Scientist: The target is glucosamine 6-phosphate N-acetyltransferase from Lymnaeoidea, and the design is a 90-residue minibinder.

Target sequence: MSCIQDTECRENGNKEDYLFSPEVLTNLDSSDFRGDYKNGISPLKPGPDLCARPLSSGDYDKGYLDLLTELTIVGDISRDTFLNQFYKMKACGDNYYIIVIEDLSKNKIIGTATLVIEKKFIHHVSSRARVEDVVVSNEYRGLQLGKVLLDILVCLSKKMGSYKVSLECKDHNVKFYEQFGFEKAPEQNFMHIRYFD

Starting binder: GLTEEEAQEKLNILMAKFEELQAQGVSDDELDIKMNEFMNENIGDFTKKDADDFADFIHKIGLSEPFKLLYDIIFDYLPDYGVSPDDEDN

Folding the sequences together gives this model.
């Protein structure tokens, strides 16, 4: 029933590592959650058999990349490629916070979101945060899990001492994000150069 | 993706169900639950691009009373299809 912490090592000689310590999530101040939830769910209790936790090195085998294909292009990624990227992110320390929602009854990753912390010299040598890559499995839609993920990331950005948290979204999503305290930044443009799809 | 005509047809279906449930006198919480179930049945097979096109259409035209609550219900549901900085490739 407690879903935020599970640090078990696997018995097959392979050790599972979390991208960051689960205690980072268990120590969040739940009074900071802002989502407007129906039906008694919350970031602490996202649903029956559902657990929010850090990305694990074992999540390749729980369909993490398959979930990401519901969001955008992923490609054909080997276990070794996944693990190389995972450990590069982990080695950066306090920069990459990828959260997953696992359905414990199926051992399957069914939701994810990413918080990136950018270290700065400005704003008194602080950091800023960005929310990226939020997706919930098509089998679990309508259960407010996108809200759960956003609440966790916004609270985490505050806990990390960021001077702001930001994201990019289409106009039609602005109201959704306002519930967490985001404000549309007037007269600011998102600009990019795209090198490949 | 959806054409404007397809998006309008789907919206009309949602609006009709919303009015039916309101006429039954259900609470706002029950309305939310039943509308989410109905959306899973009727637009749950949308691709992400379909969902983005649907959202863009509804956001552009807007909804007036009595459908402002429906607007909120729809726009709490649609983000579950995913949000990413790469959403621009529809």
């Amino acid at each position: 029933m407690s879903c935020i912490q599970d640090t078990e090592c696997r018995e097959n000689g392979n050790k599972e590592d979390y991208l960051f310590s689960p205690e980072v999530l268990t120590n969040l101040d739940s009074s900071d959650f802002r989502g407007d939830y129906k039906n008694g769910i919350s970031p602490l209790k996202p649903g029956p058999d559902l657990c929010a936790r850090p990305l694990s090195s074992g999540d390749y085998d729980k369909g993490y990349l398959d979930l990401l294909t519901e969001l955008t292009i992923v490609g054909d990624i080997s276990r070794d490629t996944f693990l190389n990227q995972f450990y590069k992110m982990k080695a950066c320390g306090d920069n990459y916070y990828i959260i997953v929602i696992e359905d414990l009854s199926k051992n399957k990753i069914i939701g994810t979101a990413t918080l990136v912390i950018e270290k700065k010299f400005i704003h008194h040598v602080s950091s800023r945060a960005r929310v990226e890559d939020v997706v919930v499995s098509n089998e679990y839609r309508g259960l407010q899990l996108g809200k759960v993920l956003l609440d966790i990331l916004v609270c985490l950005s505050k806990k990390m001492g960021s001077y702001k948290v930001s994201l990019e979204c289409k106009d039609h999503n602005v109201k959704f994000y306002e519930q967490f305290g985001f404000e549309k930044a007037p007269e600011q443009n998102f600009m990019h150069i795209r090198y490949f799809d | 993706g959806l054409t404007e005509e397809e998006a309008q047809e789907k919206l009309n279906i949602l609006m009709a169900k919303f009015e039916e449930l309101q006429a039954q006198g259900v609470s706002d919480d029950e309305l939310d639950i039943k509308m989410n179930e109905f959306m899973n049945e009727n637009i749950g097979d949308f691709t992400k691009k379909d969902a983005d096109d649907f959202a863009d259409f509804i956001h552009k035209i807007g909804l007036s009373e009595p459908f402002k609550l429906l607007y909120d219900i729809i726009f709490d549901y649609l983000p579950d299809y995913g949000v990413s900085p790469d959403d621009e490739d529809n």

Where does it sit?

Colleague: Across the target's strand from Val131 to Val136, its loop from Tyr140 to Gln144, and its helix from Asp171 to Tyr177. Every structure and outcome here is a computed prediction, with no binding measured. Each mutant is compared with the parent sequence, the best binder so far.

Scientist: What about D32N, P79V, D87H and E88Q? Asp32 in binder helix 2 touches target Lys38, and Pro79 in helix 4 meets target Phe176. In the tail, Asp87 grazes target Leu71 and Lys170, while Glu88 has no steady partner.

Colleague: Predicted affinity is about the same, so the parent stays. Asn32 still touches Lys38, and the other new residues find no lasting contact.

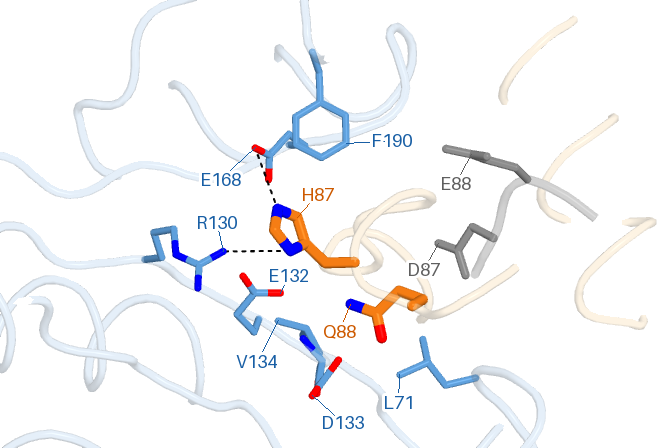
D87H and E88Q near target Glu132 and Asp133, with the old binder overlaid on the new pose, old side chains gray, new ones orange and target residues blue. These views use one predicted model apiece and draw its polar contacts as dashes; the discussion ignores those that don't recur across predictions.

Scientist: Take D56Q, S84F, D86Y and E88V. Asp56 in helix 3 hydrogen-bonds to target His172, Ser84 to target Asp133, and Asp86 pairs with target Arg194.

Colleague: Predicted affinity is lower, with no reliable pose. Losing those polar partnerships may matter, but no single mutation can be blamed.

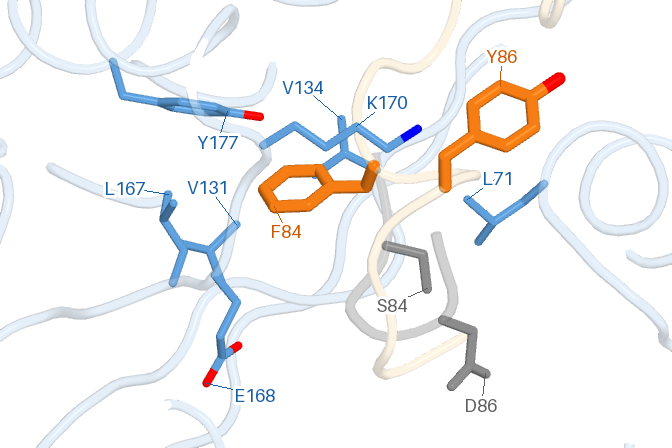
S84F and D86Y with target Leu71, Glu168 and Tyr177.

Scientist: And D32F alone, at the contact with target Lys38?

Colleague: This mutant has higher predicted affinity and becomes the parent. Phe32 lies against both Lys38 and target Gln144, probably because a broad ring can cover their aliphatic stems.

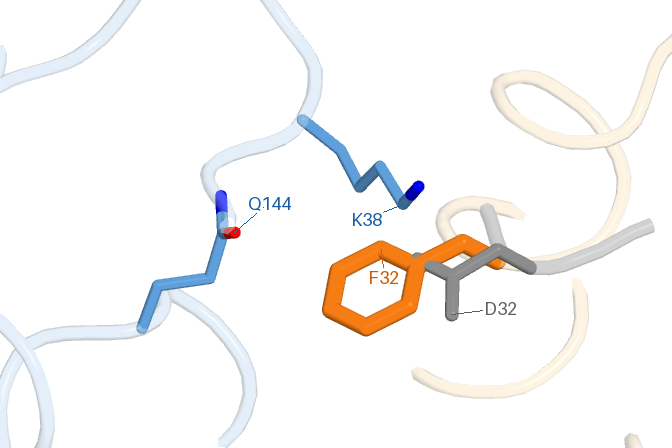
D32F with target Lys38 and Gln144.

Scientist: Consider D29W, Y77L, Y81S and V83I. Asp29 touches target Lys38, both tyrosines rest on target Arg141, and Val83 pairs its backbone with target Val134.

Colleague: Predicted affinity is far lower, and the placement is uncertain. Stripping the rings from Arg141 is one possible cause.

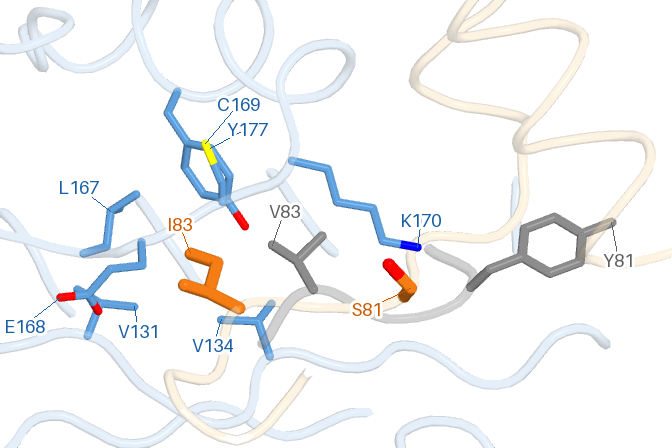
V83I and Y81S with target Val131, Val134 and Leu167.

Scientist: How about D76E with P79V? In helix 4, Asp76 salt-bridges target Lys147, and Pro79 touches target Phe176.

Colleague: Predicted affinity is higher, and both carry forward. Glu76 keeps the bridge and also reaches Phe176, where Val79 sits. Extra reach may help, as may removing a helical proline, though P79V brought no evident gain in its earlier combination.

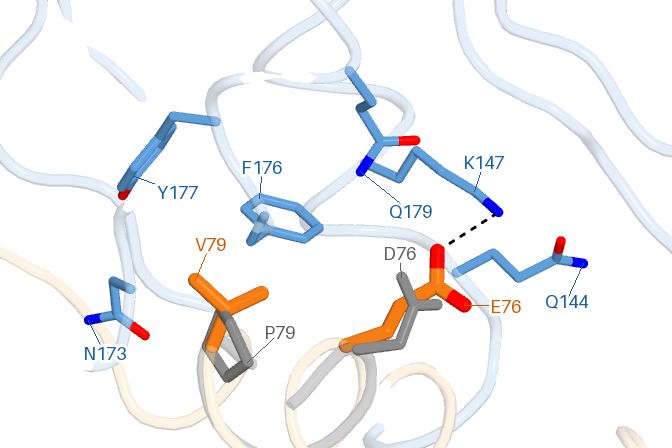
D76E and P79V with target Lys147 and Phe176.

Scientist: What does I33T do? Ile33 in helix 2 leans on target Asn39.

Colleague: It gives higher predicted affinity and joins the parent. Thr33 hydrogen-bonds to Asn39, and binder Asp29 now bonds to that residue's backbone. A hydroxyl likely suits the amide better than plain hydrocarbon does.

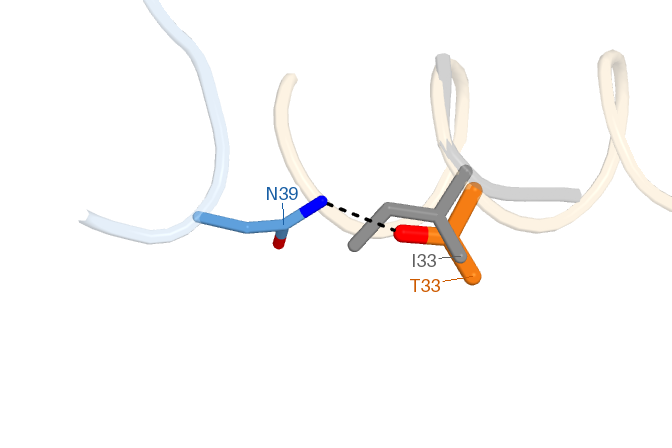
I33T with target Asn39.

Scientist: And D72E, where helix 4 forms a salt bridge with target Lys175?

Colleague: Predicted affinity barely moves, so Asp72 stays. Glu72 loses the bridge, which may be dispensable or offset by new tail contacts.

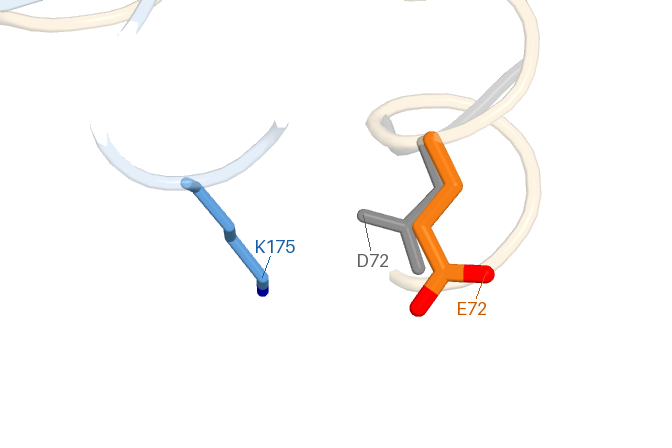
D72E with target Lys175.

Scientist: Suppose we combine F46I, D56G, H59F and D80Q. Phe46 brushes target Arg141, while Asp56 and His59 meet target His172. Asp80 hydrogen-bonds to the backbone of target Gly142 and Gly146.

Colleague: The predicted affinity is much lower. Phe59 keeps its contacts, but Ile46 and Gly56 contribute little, and Gln80 loses the glycine bonds. Backbone NH groups welcome a carboxylate, so that loss is a plausible contributor.

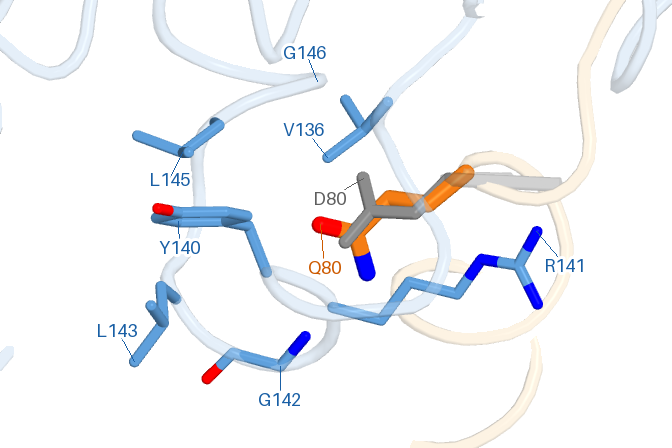
D80Q with target Val136, Arg141, Gly142 and Gly146.

Scientist: What of E88R? The tail's Glu88 now lies near a like charge, target Asp197.

Colleague: Predicted affinity is essentially unchanged, and the parent stands. Arg88 finds no stable partner despite the reversed charge.

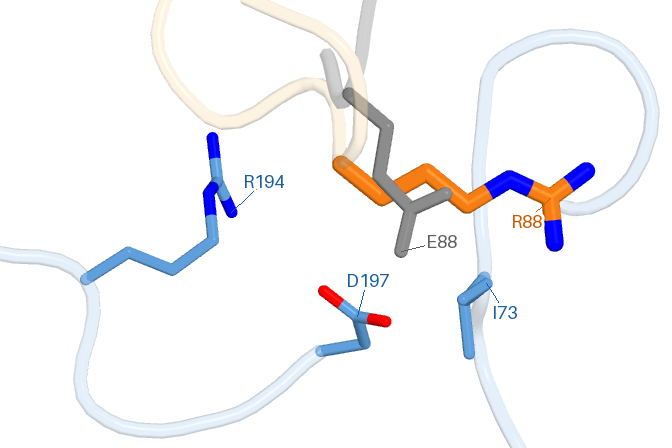
E88R with target Arg194 and Asp197.

Scientist: Then D52Y and D56E, in helix 3? Asp52 bridges to target Lys170, and Asp56 bonds to target His172.

Colleague: Lower predicted affinity. Both polar interactions give way to simple packing, and binder Asp80 and Val83 lose backbone bonds to the target strand. The larger side chains may unseat the binder.

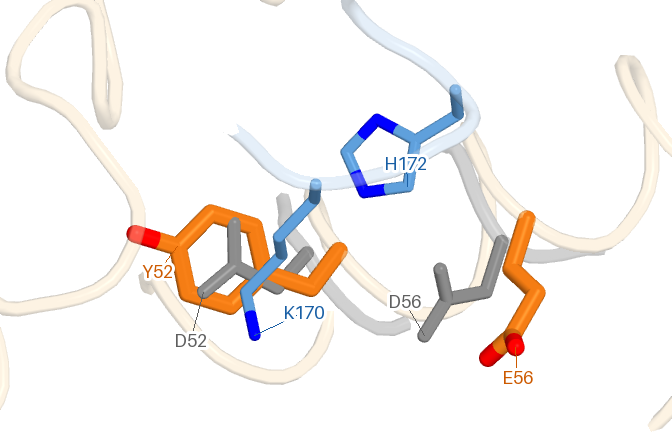
D52Y and D56E with target Lys170 and His172.

Scientist: How do N36Y and Y71D fare? Asn36 in helix 2 touches target Gly142, and Tyr71 in helix 4 rests on target Lys175.

Colleague: Predicted affinity is far lower. Tyr36 still meets Gly142, but Asp71 hardly reaches Lys175. Binder Asp29 and Phe32 lose target Asn39 and Gln144 respectively, perhaps because the ring crowds helix 2.

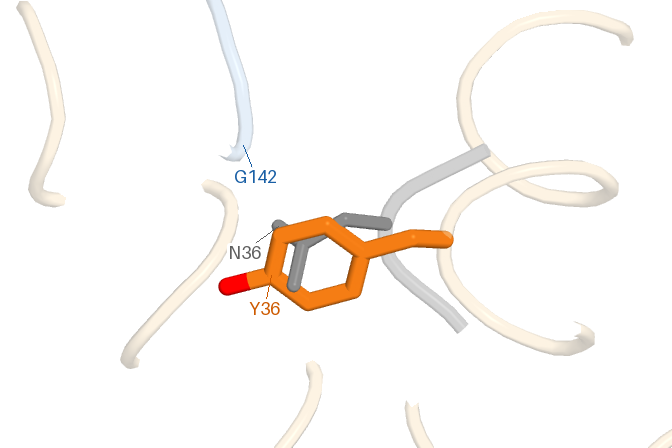
N36Y with target Gly142.

Scientist: Take F32Y, N36V, V79I and S84I. The old residues touch target Lys38, Gly142, Phe176 and Asp133, in that order.

Colleague: Here predicted affinity is lower. Tyr32 gains a bond to the Gly142 backbone, and Val36 and Ile79 keep packing. However, Ile84 trades Asp133 for target Tyr177, and backbone pairing with the strand suffers, which may outweigh the gain.

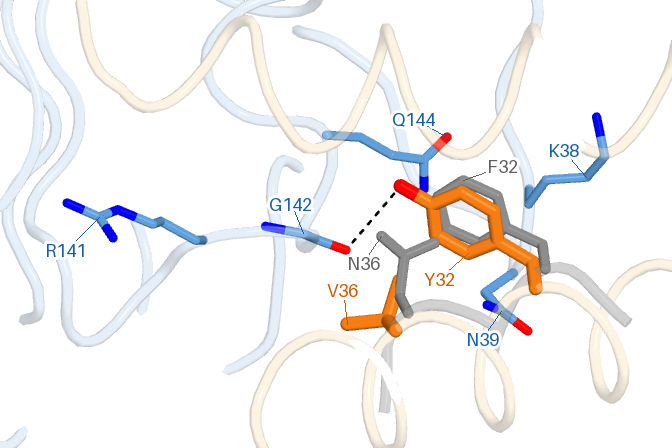
F32Y and N36V with target Lys38, Gly142 and Gln144.

Scientist: And E88S, removing the charge near target Asp197?

Colleague: Predicted affinity holds level, so Glu88 remains. Ser88 has no steady contact, and the repulsion seems to cost little.

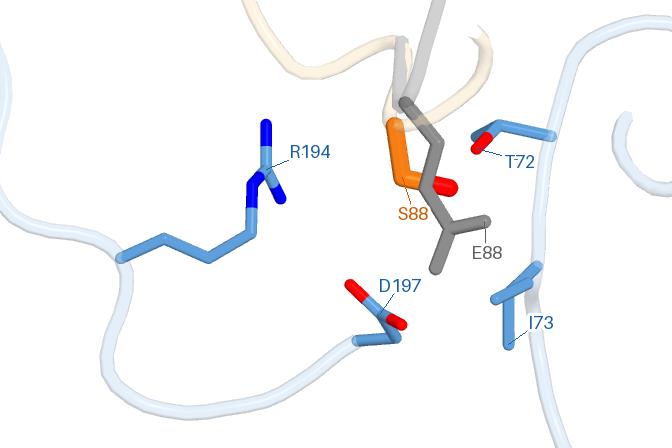
E88S with target Arg194 and Asp197.

Scientist: What about N36F with D86S? Asn36 meets target Gly142, and Asp86 now sits near target Asp133, a like charge.

Colleague: Predicted affinity is much lower, and the binder shifts. Ser86 only skims the target. Phe36 stays on Gly142, but helix 2 loses the same contacts as with Tyr36, again suggesting crowding, though neither ring appears alone.

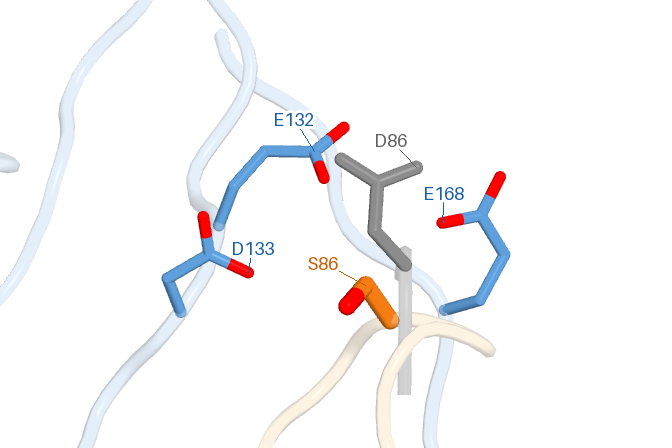
D86S with target Glu132, Asp133 and Glu168, the old binder overlaid on the new pose.

Scientist: Y81F? Tyr81 in helix 4 both packs against and hydrogen-bonds to target Arg141.

Colleague: Predicted affinity is similar, and Tyr81 stays. Phe81 keeps only the packing, so the hydroxyl looks optional.

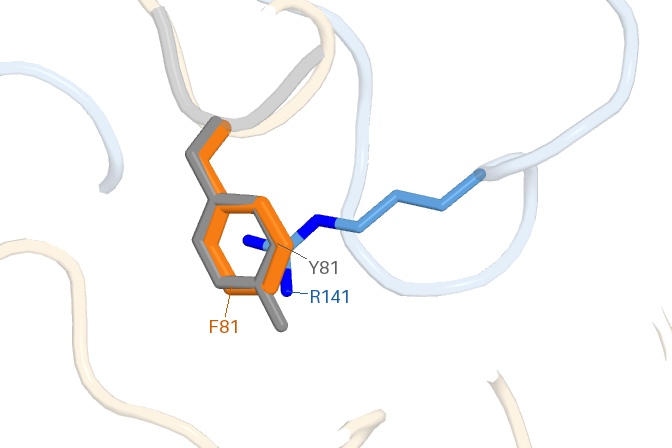
Y81F with target Arg141.

Scientist: Consider A55Y, V79T, Y81K and G82W. Ala55 touches target His172, Val79 target Phe176, and Tyr81 target Arg141. Gly82 grazes the target strand.

Colleague: This mutant's predicted affinity is far lower, and its pose moves. Tyr55 stays on His172, but Thr79 nearly leaves Phe176. Lys81 pairs with target Glu70 yet puts positive charge beside Arg141, where Trp82 also packs. Bulk and repulsion could both contribute.

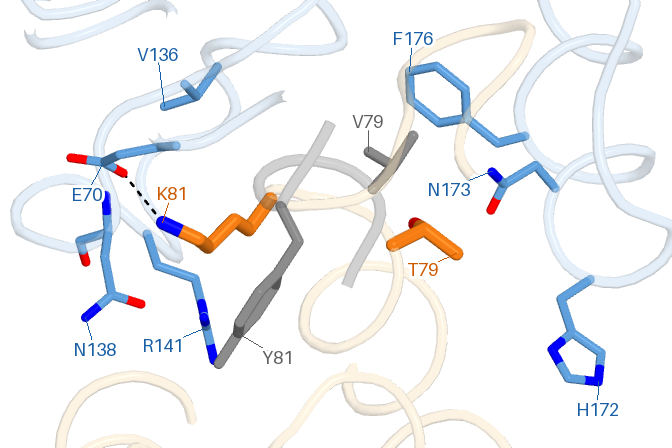
Y81K and V79T with target Glu70, Arg141 and Phe176.

Scientist: And A55G, V83M, P85S and E88D? Ala55 touches target His172. In the tail, Val83 pairs with the strand's backbone, Pro85 meets target Glu132, and Glu88 lies near target Asp197.

Colleague: Predicted affinity is higher, and all are kept. Gly55 hardly touches His172. Met83 retains the pairing and nestles against target Val131, Val134 and Leu167. Ser85 hydrogen-bonds to Glu132, while Asp88 bonds to target His192 and bridges to target Arg194. A better-anchored tail is the likely reason, but the credit cannot be divided.

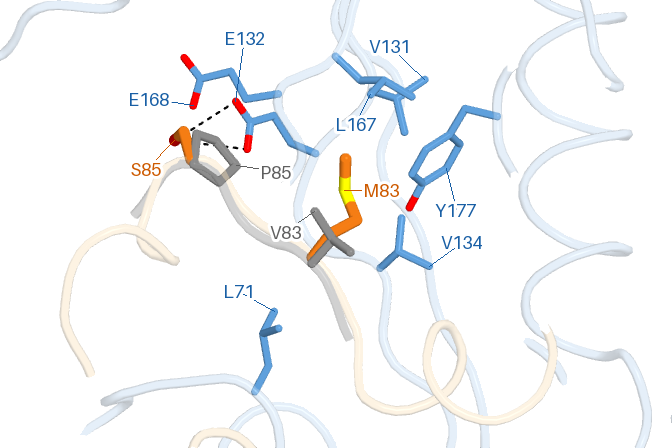
V83M and P85S with target Val131, Glu132, Val134 and Leu167.

Scientist: What does D80V do? Asp80, in helix 4, bonds to the backbone of target Val136, Gly142 and Gly146.

Colleague: It makes predicted affinity far lower. Val80 still packs against Val136 and target Arg141, but those hydrogen bonds vanish. Since Gln80 also lost the glycine bonds, this loop appears to need a short carboxylate.

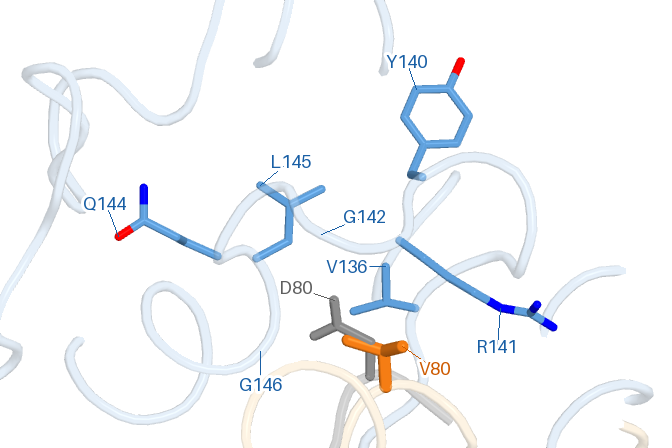
D80V with target Val136, Gly142 and Gly146.

Scientist: Which design comes out best?

Colleague: The one carrying D32F, I33T, A55G, D76E, P79V, V83M, P85S and E88D. Its predicted affinity is far higher than the start's, and its modelled interface is confident.

Final binder: GLTEEEAQEKLNILMAKFEELQAQGVSDDELFTKMNEFMNENIGDFTKKDADDFGDFIHKIGLSEPFKLLYDIIFEYLVDYGMSSDDDDN

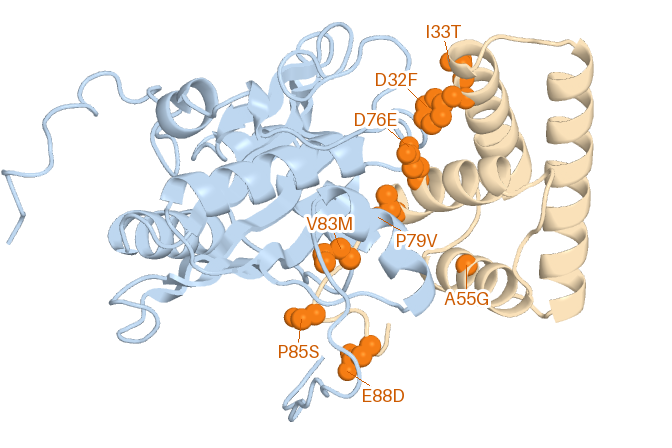
The final complex, with the target pale blue, the binder pale orange and side chains changed from the start as orange spheres.

Scientist: So what does this target want?

Colleague: The predictions favor binder Asp80 against the target's glycine loop, Phe32 across target Lys38 and Gln144, and Thr33 beside target Asn39. Those have single-mutation support. Mostly from combined mutations, they also favor Glu76 and Val79 near target Lys147 and Phe176, aromatic rings at binder 77 and 81 on target Arg141, and aspartates at 52 and 56 facing target Lys170 and His172. The tail does best paired with the target strand, with Met83 in the hydrophobic patch, small polar residues at 84 and 85, and acids toward target Arg194.

They argue against replacing Asp80 and, more tentatively, against rings at binder 36, positive charge at 81 and large hydrophobic residues at 84.